Fitting a helical minibinder to MraZ

On the transcriptional regulator MraZ, a helix, several strands and their connecting loops form a surface that mixes hydrophobic side chains with lysines and arginines. A 93-residue minibinder covers this patch with its first and third helices. Structures and binding outcomes alike come from computation here, and nothing has been measured.

The target sequence: MLQFLGNIEAKTDAKGRIFIPAIFRKRLQSEGEEFLVLRKDIFQDCLVLYPGSVWEKEIEQLRTRLNKWNKEQQQLFRQFLLDAERLEMDASGRILLPKRYLQIAGIQSDVRFLGVDETIEIWAKEKLETPLVDPAEFSQKMQGLME

The starting binder: SVEEEVELALFNASQVMEQASFVKSEVAKKEIEKEARKAMKELAKEKEKAKKGIGEKAVKKKVKKLDKKVDKIAKKAQKALDEDVAEEKKAKQ

Co-folded model of the target and the binder:
Amino acid sequence: MLQFLGNIEAKTDAKGRIFIPAIFRKRLQSEGEEFLVLRKDIFQDCLVLYPGSVWEKEIEQLRTRLNKWNKEQQQLFRQFLLDAERLEMDASGRILLPKRYLQIAGIQSDVRFLGVDETIEIWAKEKLETPLVDPAEFSQKMQGLME
Amino acid sequence: SVEEEVELALFNASQVMEQASFVKSEVAKKEIEKEARKAMKELAKEKEKAKKGIGEKAVKKKVKKLDKKVDKIAKKAQKALDEDVAEEKKAKQ
Repeated sequence: MLQFLGNIEAKTDAKGRIFIPAIFRKRLQSEGEEFLVLRKDIFQDCLVLYPGSVWEKEIEQLRTRLNKWNKEQQQLFRQFLLDAERLEMDASGRILLPKRYLQIAGIQSDVRFLGVDETIEIWAKEKLETPLVDPAEFSQKMQGLME
Repeated sequence: SVEEEVELALFNASQVMEQASFVKSEVAKKEIEKEARKAMKELAKEKEKAKKGIGEKAVKKKVKKLDKKVDKIAKKAQKALDEDVAEEKKAKQ
């Protein structure tokens, strides 16, 4: 079962290469994952790494929710795919983040990898220096969800 | 800058040290850690030269050479991790 948990600082080199944290790499390899898919997140201002098997599952689930005869829904599907790119780790455990993804995510060099269940997120470090949810309201909002 | 290049190389070496912590083979783990520590010590010397502005071209050349060594160590660590995963799969069969 693929699950990622962690909040790990990392840095890109001048070419956009970055080590995937070893804890995540070990997990990917133990589950037999051969490739990754990189995509800008729809809602969060970050990049998402999908293990290949997770990506295939997500695409199939999305596809079954879409009406082939609905033009708007078909364009959503294409846009979702258009923003994705297949990546493979090199022999050192690095991936290459394409320049266009670094630009849209605002990444210069300092990033933070965040494990989010079946996916890994890559954030410009400064975007996680402030809380995503007001700490004073966090427990109340979480309680509301669990009710 | 030269200082930024040295800091990146030091960070990469520290990442290799963290990767080694997940290696199950104590022999491989200790070898990888020893090589990474040696590279970090050499990079620390280059960091001091960079702070003083001494021999920037020589520092850049040495740092590039050390970064290549760090990359080779990273490959050893990744291979050791791959071997750990393969051994875990055999044990589950």

On binder helix 1, Leu8 and Phe11 lie against target Lys11, Asn12 meets target Phe19, and Gln19 and Phe22 reach the target's helix. On helix 3, Asp71 forms a salt bridge with target Arg94, Ala74 rests on target Phe19, and Gln78 and Asp82 hydrogen-bond to target Gln29. Each mutant is built from the best design so far and compared with it.

Tighter or looser binding after F22H+Q78S? Tighter, the prediction says. Binder His22 gives up the phenylalanine's contact with target Ile23 but adds a backbone hydrogen bond to Lys26. Binder Ser78 loses the bond to target Gln29, while bonding to Arg25 and the backbone of Ala91, and binder Asp82 gains a salt bridge with that arginine. The new polar contacts may explain the gain, though neither edit can be credited alone. Both are carried forward.

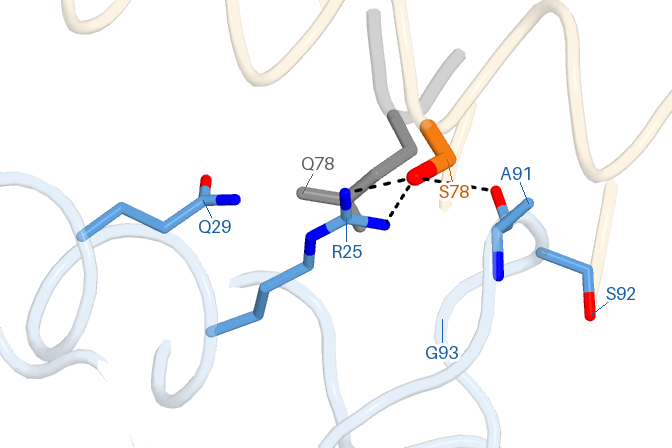
Q78S near target Arg25, Gln29 and Ala91, with the old side chain gray, the new one orange and target residues blue. In every panel, a dashed line is a polar contact in that particular model; some don't hold up in repeat predictions, and the text doesn't count them.

Is binding to the target enhanced by F11P+Q19K? No, predicted binding is greatly diminished, and no reliable complex emerges. Binder Phe11 had covered target Ala10 and Lys11, while Gln19 bonded to the backbone of target Ile20. Proline probably disrupts helix 1, and lysine would bring a positive charge near target Arg25.

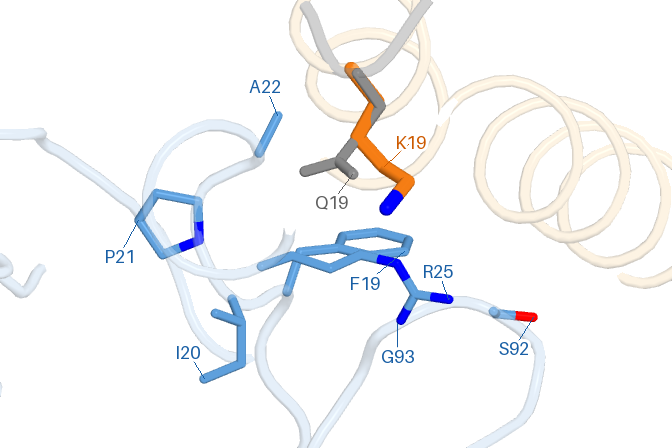
Q19K beside target Ile20, Ala22 and Arg25.

Does H22R+V85E make the association less stable? Yes, it is predicted to be far less stable, with the binder's placement uncertain. Binder His22 and Val85 both contacted target Lys26, the valine also touching Gln29 and Ser30. Arginine may repel that lysine, while glutamate replaces a compact hydrophobic contact on helix 3.

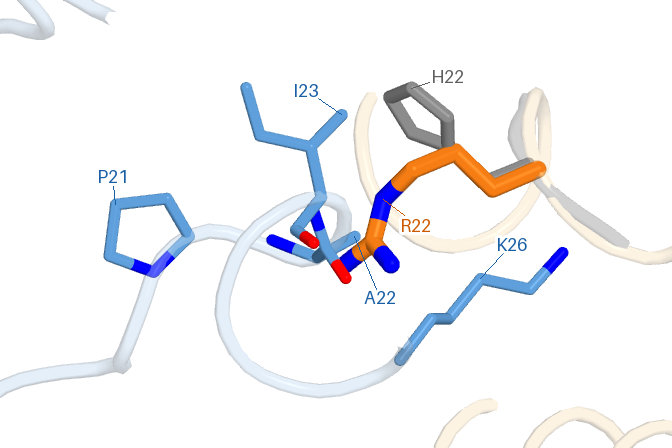
H22R overlaid on the earlier pose, with target Ala22, Ile23 and Lys26.

Does K75M+S78Q make this a better binder? No, a worse one in the prediction. Binder Met75 lies against target Ala91 and Ser92 much as the lysine did. Binder Gln78 still bonds to target Arg25 but lacks serine's backbone bonds, and binder Gln19 loses its bond to target Ile20. The longer side chain may fit poorly among these particular neighbors, though methionine could also be responsible.

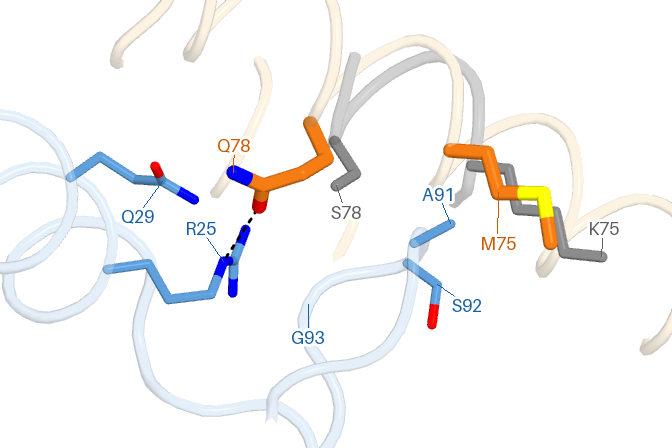
K75M+S78Q with target Arg25, Ala91 and Ser92.

Tighter or looser after F11L+Q15N? Looser, as modelled. Binder Leu11 keeps the contact with target Lys11 but no longer reaches Ala10, while Asn15 touches target Phe19 as the glutamine did. Losing the broad aromatic ring over the target's strand is a plausible cost, although contacts shift elsewhere too.

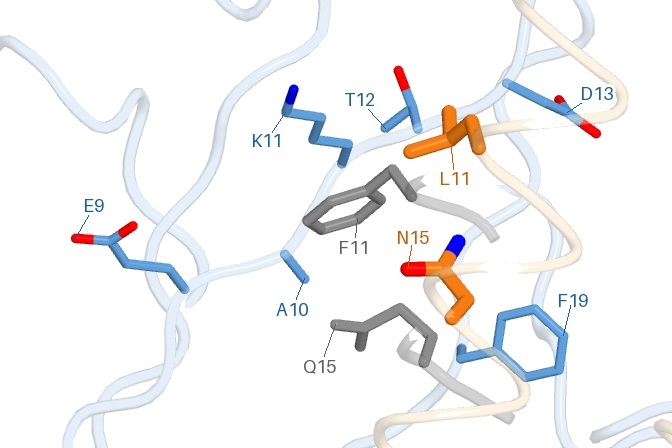
F11L+Q15N with target Ala10, Lys11 and Phe19.

Does A74L+K75M enhance binding? No, computed binding falls sharply, leaving no dependable arrangement to inspect. Binder Ala74 sat against target Phe19 and Ser92, with Lys75 alongside on the target's loop. A space that suits a methyl group may be too tight for leucine.

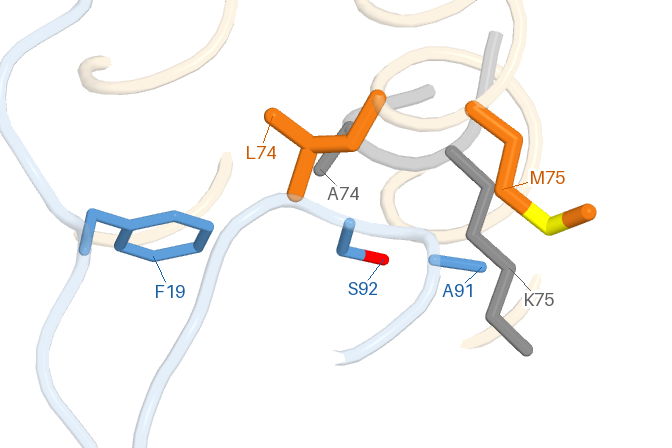
A74L+K75M facing target Phe19, Ala91 and Ser92.

Is the association less stable with N12L+L81E? Yes, much less stable by prediction, and the binder finds no convincing position. Binder Asn12 only grazed target Phe19 and Arg94, and Leu81 leaned on target Lys26. Glutamate might have been expected to suit a lysine neighbor, so the old contacts do not readily explain this loss.

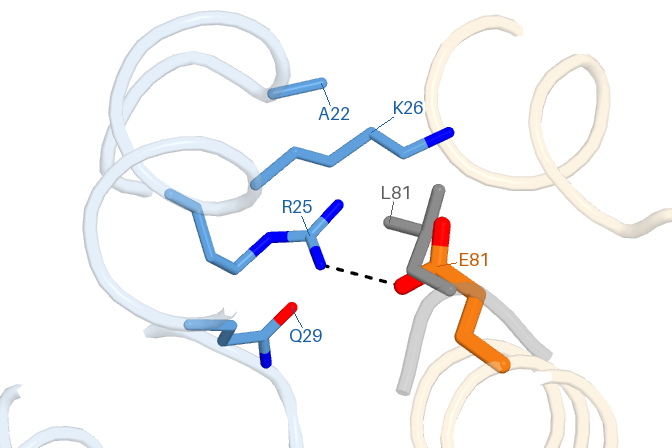
L81E near target Arg25, Lys26 and Gln29.

Does D71G+A74E make a better binder? No, the predicted binder is far worse, with no trustworthy docking. Glycine removes the carboxylate that paired with target Arg94 and may loosen helix 3. Glutamate at binder position 74 would push a charge against the ring of target Phe19.

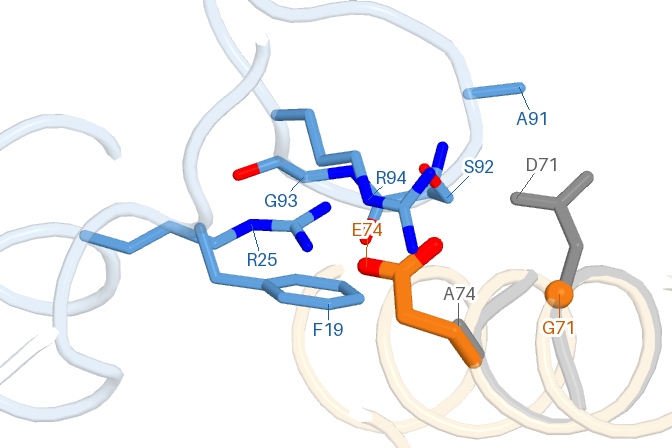
D71G+A74E overlaid on the earlier pose, with target Phe19, Ser92 and Arg94.

Tighter or looser binding after K75Y+K89M? Much looser in the calculation, which cannot settle on a complex. Binder Lys75 lay along target Ala91 and Ser92, and Lys89 bonded to the backbone of target Gln29. Tyrosine may be too bulky for the loop, and methionine's side chain cannot donate that hydrogen bond.

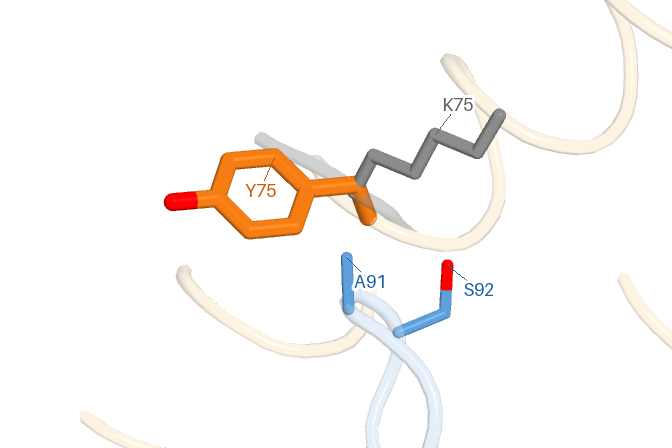
K75Y beside target Ala91 and Ser92.

Is binding enhanced by Q19K+S78M? No, it is expected to be greatly diminished, and the new contacts are unclear. Binder Ser78 had bonded to target Arg25 and Ala91, and Gln19 to the backbone of target Ile20. Two long replacements, one positively charged, could crowd the area around the arginine.

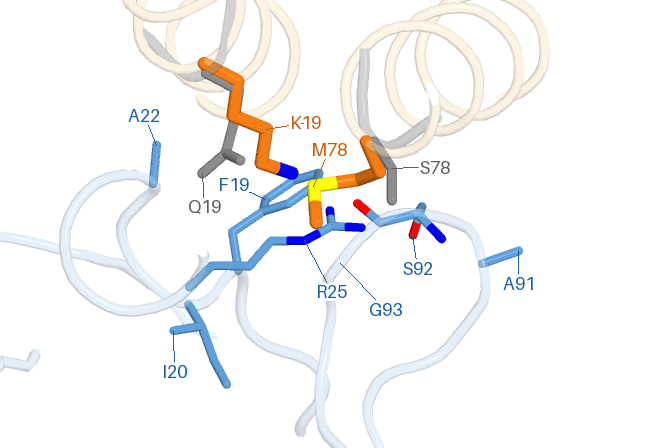
Q19K+S78M overlaid on the earlier pose, with target Ile20, Arg25 and Ala91.

Does H22N+K75Y destabilize the association? Yes, severely, according to a prediction that leaves the binding geometry unresolved. Asparagine offers target Ala22 less surface than histidine did, and tyrosine again faces target Ala91 and Ser92. Both mutants containing Tyr75 fare badly, but neither tests it alone.

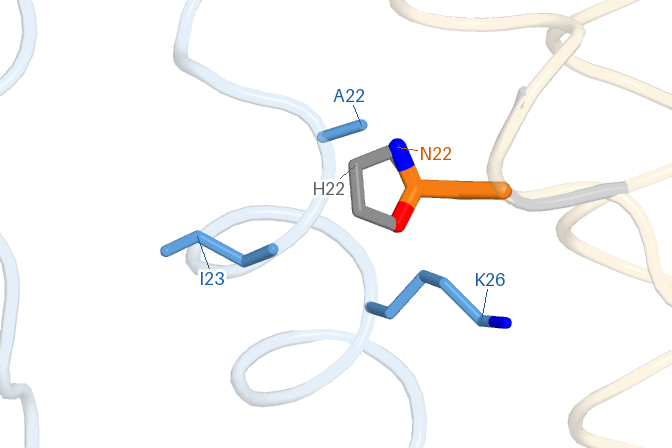
H22N with target Ala22, Ile23 and Lys26.

Is the binder any better with A74E+D82G? No, it is modelled as far worse and cannot be placed with confidence. Binder Asp82 had engaged target Arg25 and Gln29 through a side chain that glycine lacks. Meanwhile, glutamate again replaces the small alanine facing target Phe19.

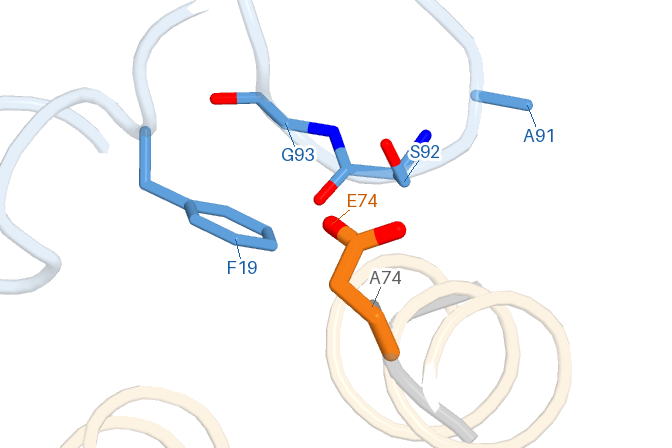
A74E overlaid on the earlier pose, with target Phe19, Ala91 and Ser92.

Tighter or looser after L8V+A74E? Far looser, by prediction, again without a credible complex. Valine shortens the binder side chain that reached target Lys11 and Asp13. Glu74 has now fared badly with three different partners, which suggests, without isolating it, that its size or charge is unwelcome beside target Phe19.

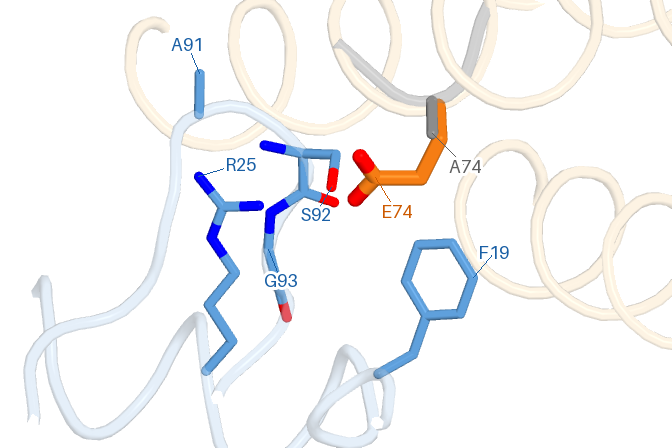
A74E overlaid on the earlier pose, near target Phe19, Arg25 and Ser92.

Is binding to the target enhanced by Q19A+S78Q? Yes, predicted binding is greatly enhanced. Binder Ala19 only brushes target Ala22 and Arg25, giving up the bond to Ile20, while binder Gln78 bonds to both target Arg25 and Gln29. Several other contacts vanish, including the salt bridge from binder Asp82, so the contacts alone do not account for the gain.

S78Q was part of a predicted loss when paired with K75M and with Gln19 still present. Perhaps alanine leaves room for target Arg25 and binder Gln78 to settle together, or perhaps methionine was the earlier problem. This mutant becomes the best design so far, carrying Ala19, His22 and the restored Gln78.

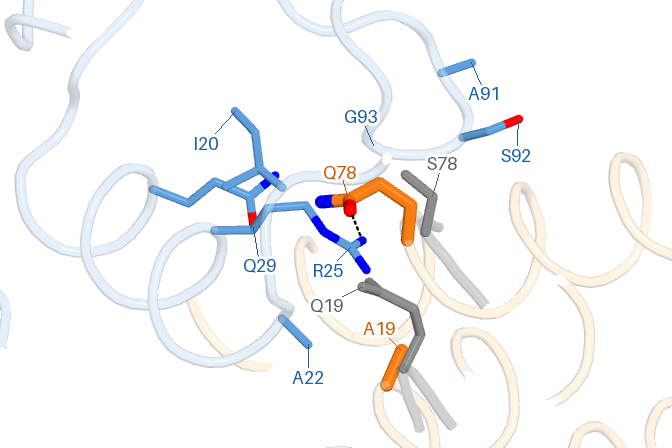
Q19A+S78Q with target Ala22, Arg25 and Gln29.

Does N12F+E18W make the association less stable? Yes, computed stability drops steeply, and no clear binding mode remains. Binder Asn12 rested on target Phe19, while Glu18 skimmed target Ala22 and Ile23. Those hydrophobic neighbors might seem to invite aromatic rings, but helix 1 may lack the room for them.

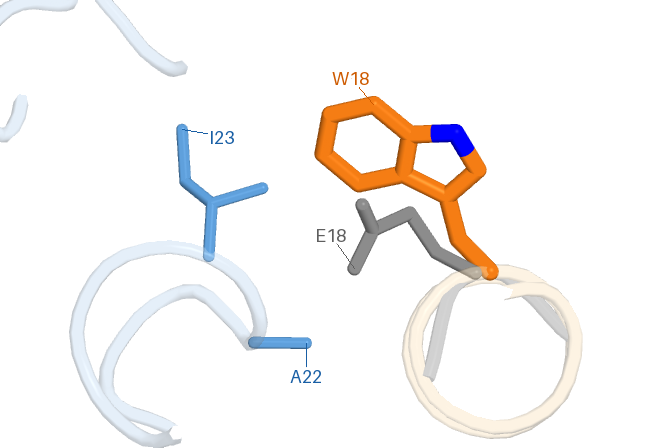
E18W overlaid on the earlier pose, beside target Ala22 and Ile23.

Does E18D+H22F make this a better binder? Yes, it is predicted to. Binder His22 had touched target Ile23 and made a backbone bond to Lys26. Phenylalanine drops that bond but spreads across target Ala22, Ile23 and Lys26, while binder Asp18 stays at the fringe. Better hydrophobic coverage is a likely explanation, although the edits are not separated. Both are kept.

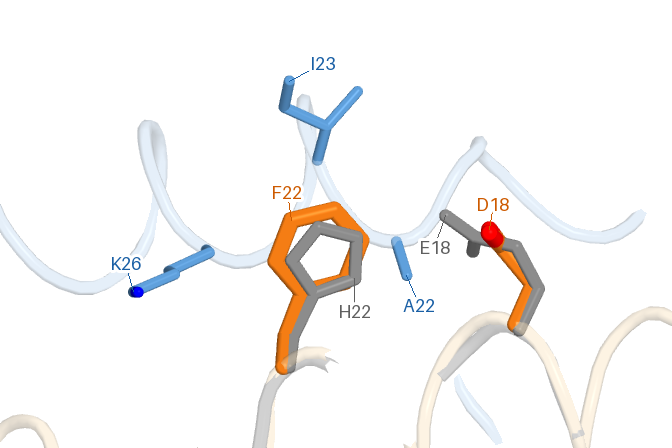
E18D+H22F with target Ala22, Ile23 and Lys26.

Tighter or looser binding after L8F+A19I? Much looser, as computed. Binder Phe8 contacts target Thr12 and Asp13, abandoning leucine's hold on Lys11, and Ile19 presses on target Arg25 where alanine hardly reached. Extra bulk at either site may disturb the fit, and a new salt bridge from binder Glu88 to target Lys26 does not compensate.

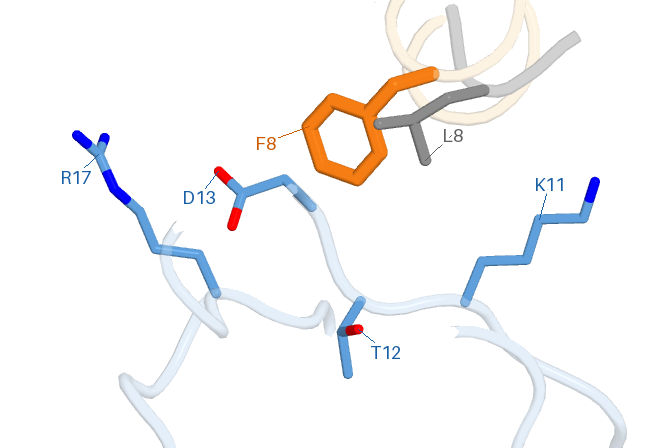
L8F near target Lys11, Thr12 and Asp13.

Does D18I+F22E enhance binding? No, predicted binding is greatly diminished, with no reliable placement of the binder. Isoleucine replaces an aspartate that scarcely met target Ala22. Glutamate swaps the ring covering target Ala22, Ile23 and Lys26 for a charge, probably a poor match for that largely nonpolar surface despite the lysine.

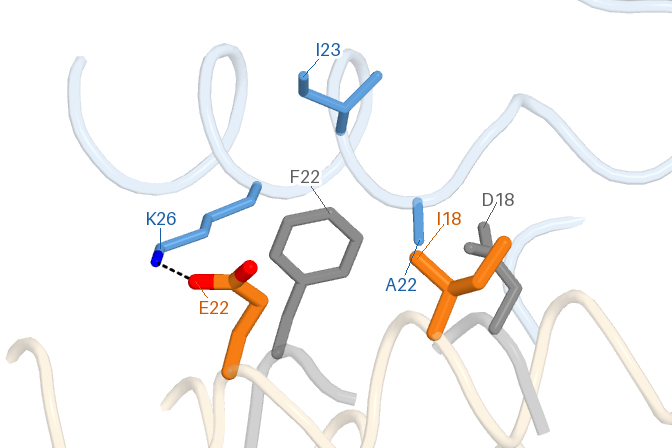
D18I+F22E with target Ala22, Ile23 and Lys26.

The best design overall is the one produced by E18D+H22F, with a confidently modelled interface and far better predicted binding than the start. Because binder positions 22 and 78 have returned to their original residues, its net change is just E18D+Q19A.

Its sequence: SVEEEVELALFNASQVMDAASFVKSEVAKKEIEKEARKAMKELAKEKEKAKKGIGEKAVKKKVKKLDKKVDKIAKKAQKALDEDVAEEKKAKQ

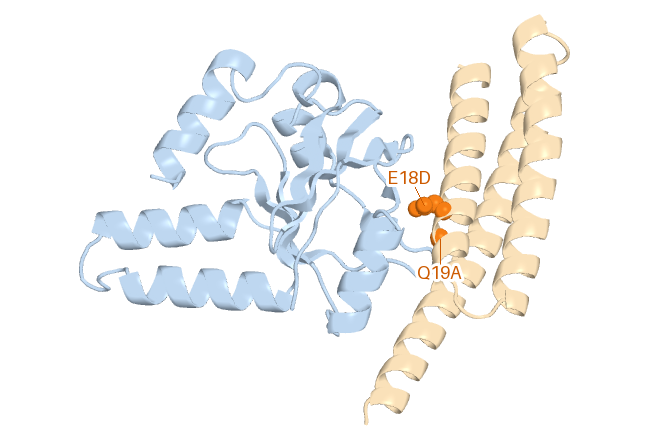
The final complex, with the target pale blue, the binder pale orange and side chains that differ from the start as orange spheres.

Against this face of MraZ, the predictions favor hydrophobic contacts at both ends of the binder's helix 1 footprint: Leu8 and Phe11 around target Lys11, and Phe22 across target Ala22, Ile23 and Lys26. Between them, they favor the modest amides of Asn12 and Gln15 on target Phe19, and a small alanine at binder position 19, with Asp18 at the edge. On helix 3, the preferred design pairs Asp71 with target Arg94, keeps Ala74 small against target Phe19, and lays Lys75 along target Ala91 and Ser92. Binder Gln78 bonds to target Arg25 and Gln29, with Asp82 and Val85 of the binder also meeting Gln29.

The edits were all made in pairs, so the warnings are inferences. The predictions disfavor bulk or charge at binder position 74, lysine or isoleucine at 19, charged residues at 22, methionine or tyrosine at 75, and proline or glycine within the contacting helices.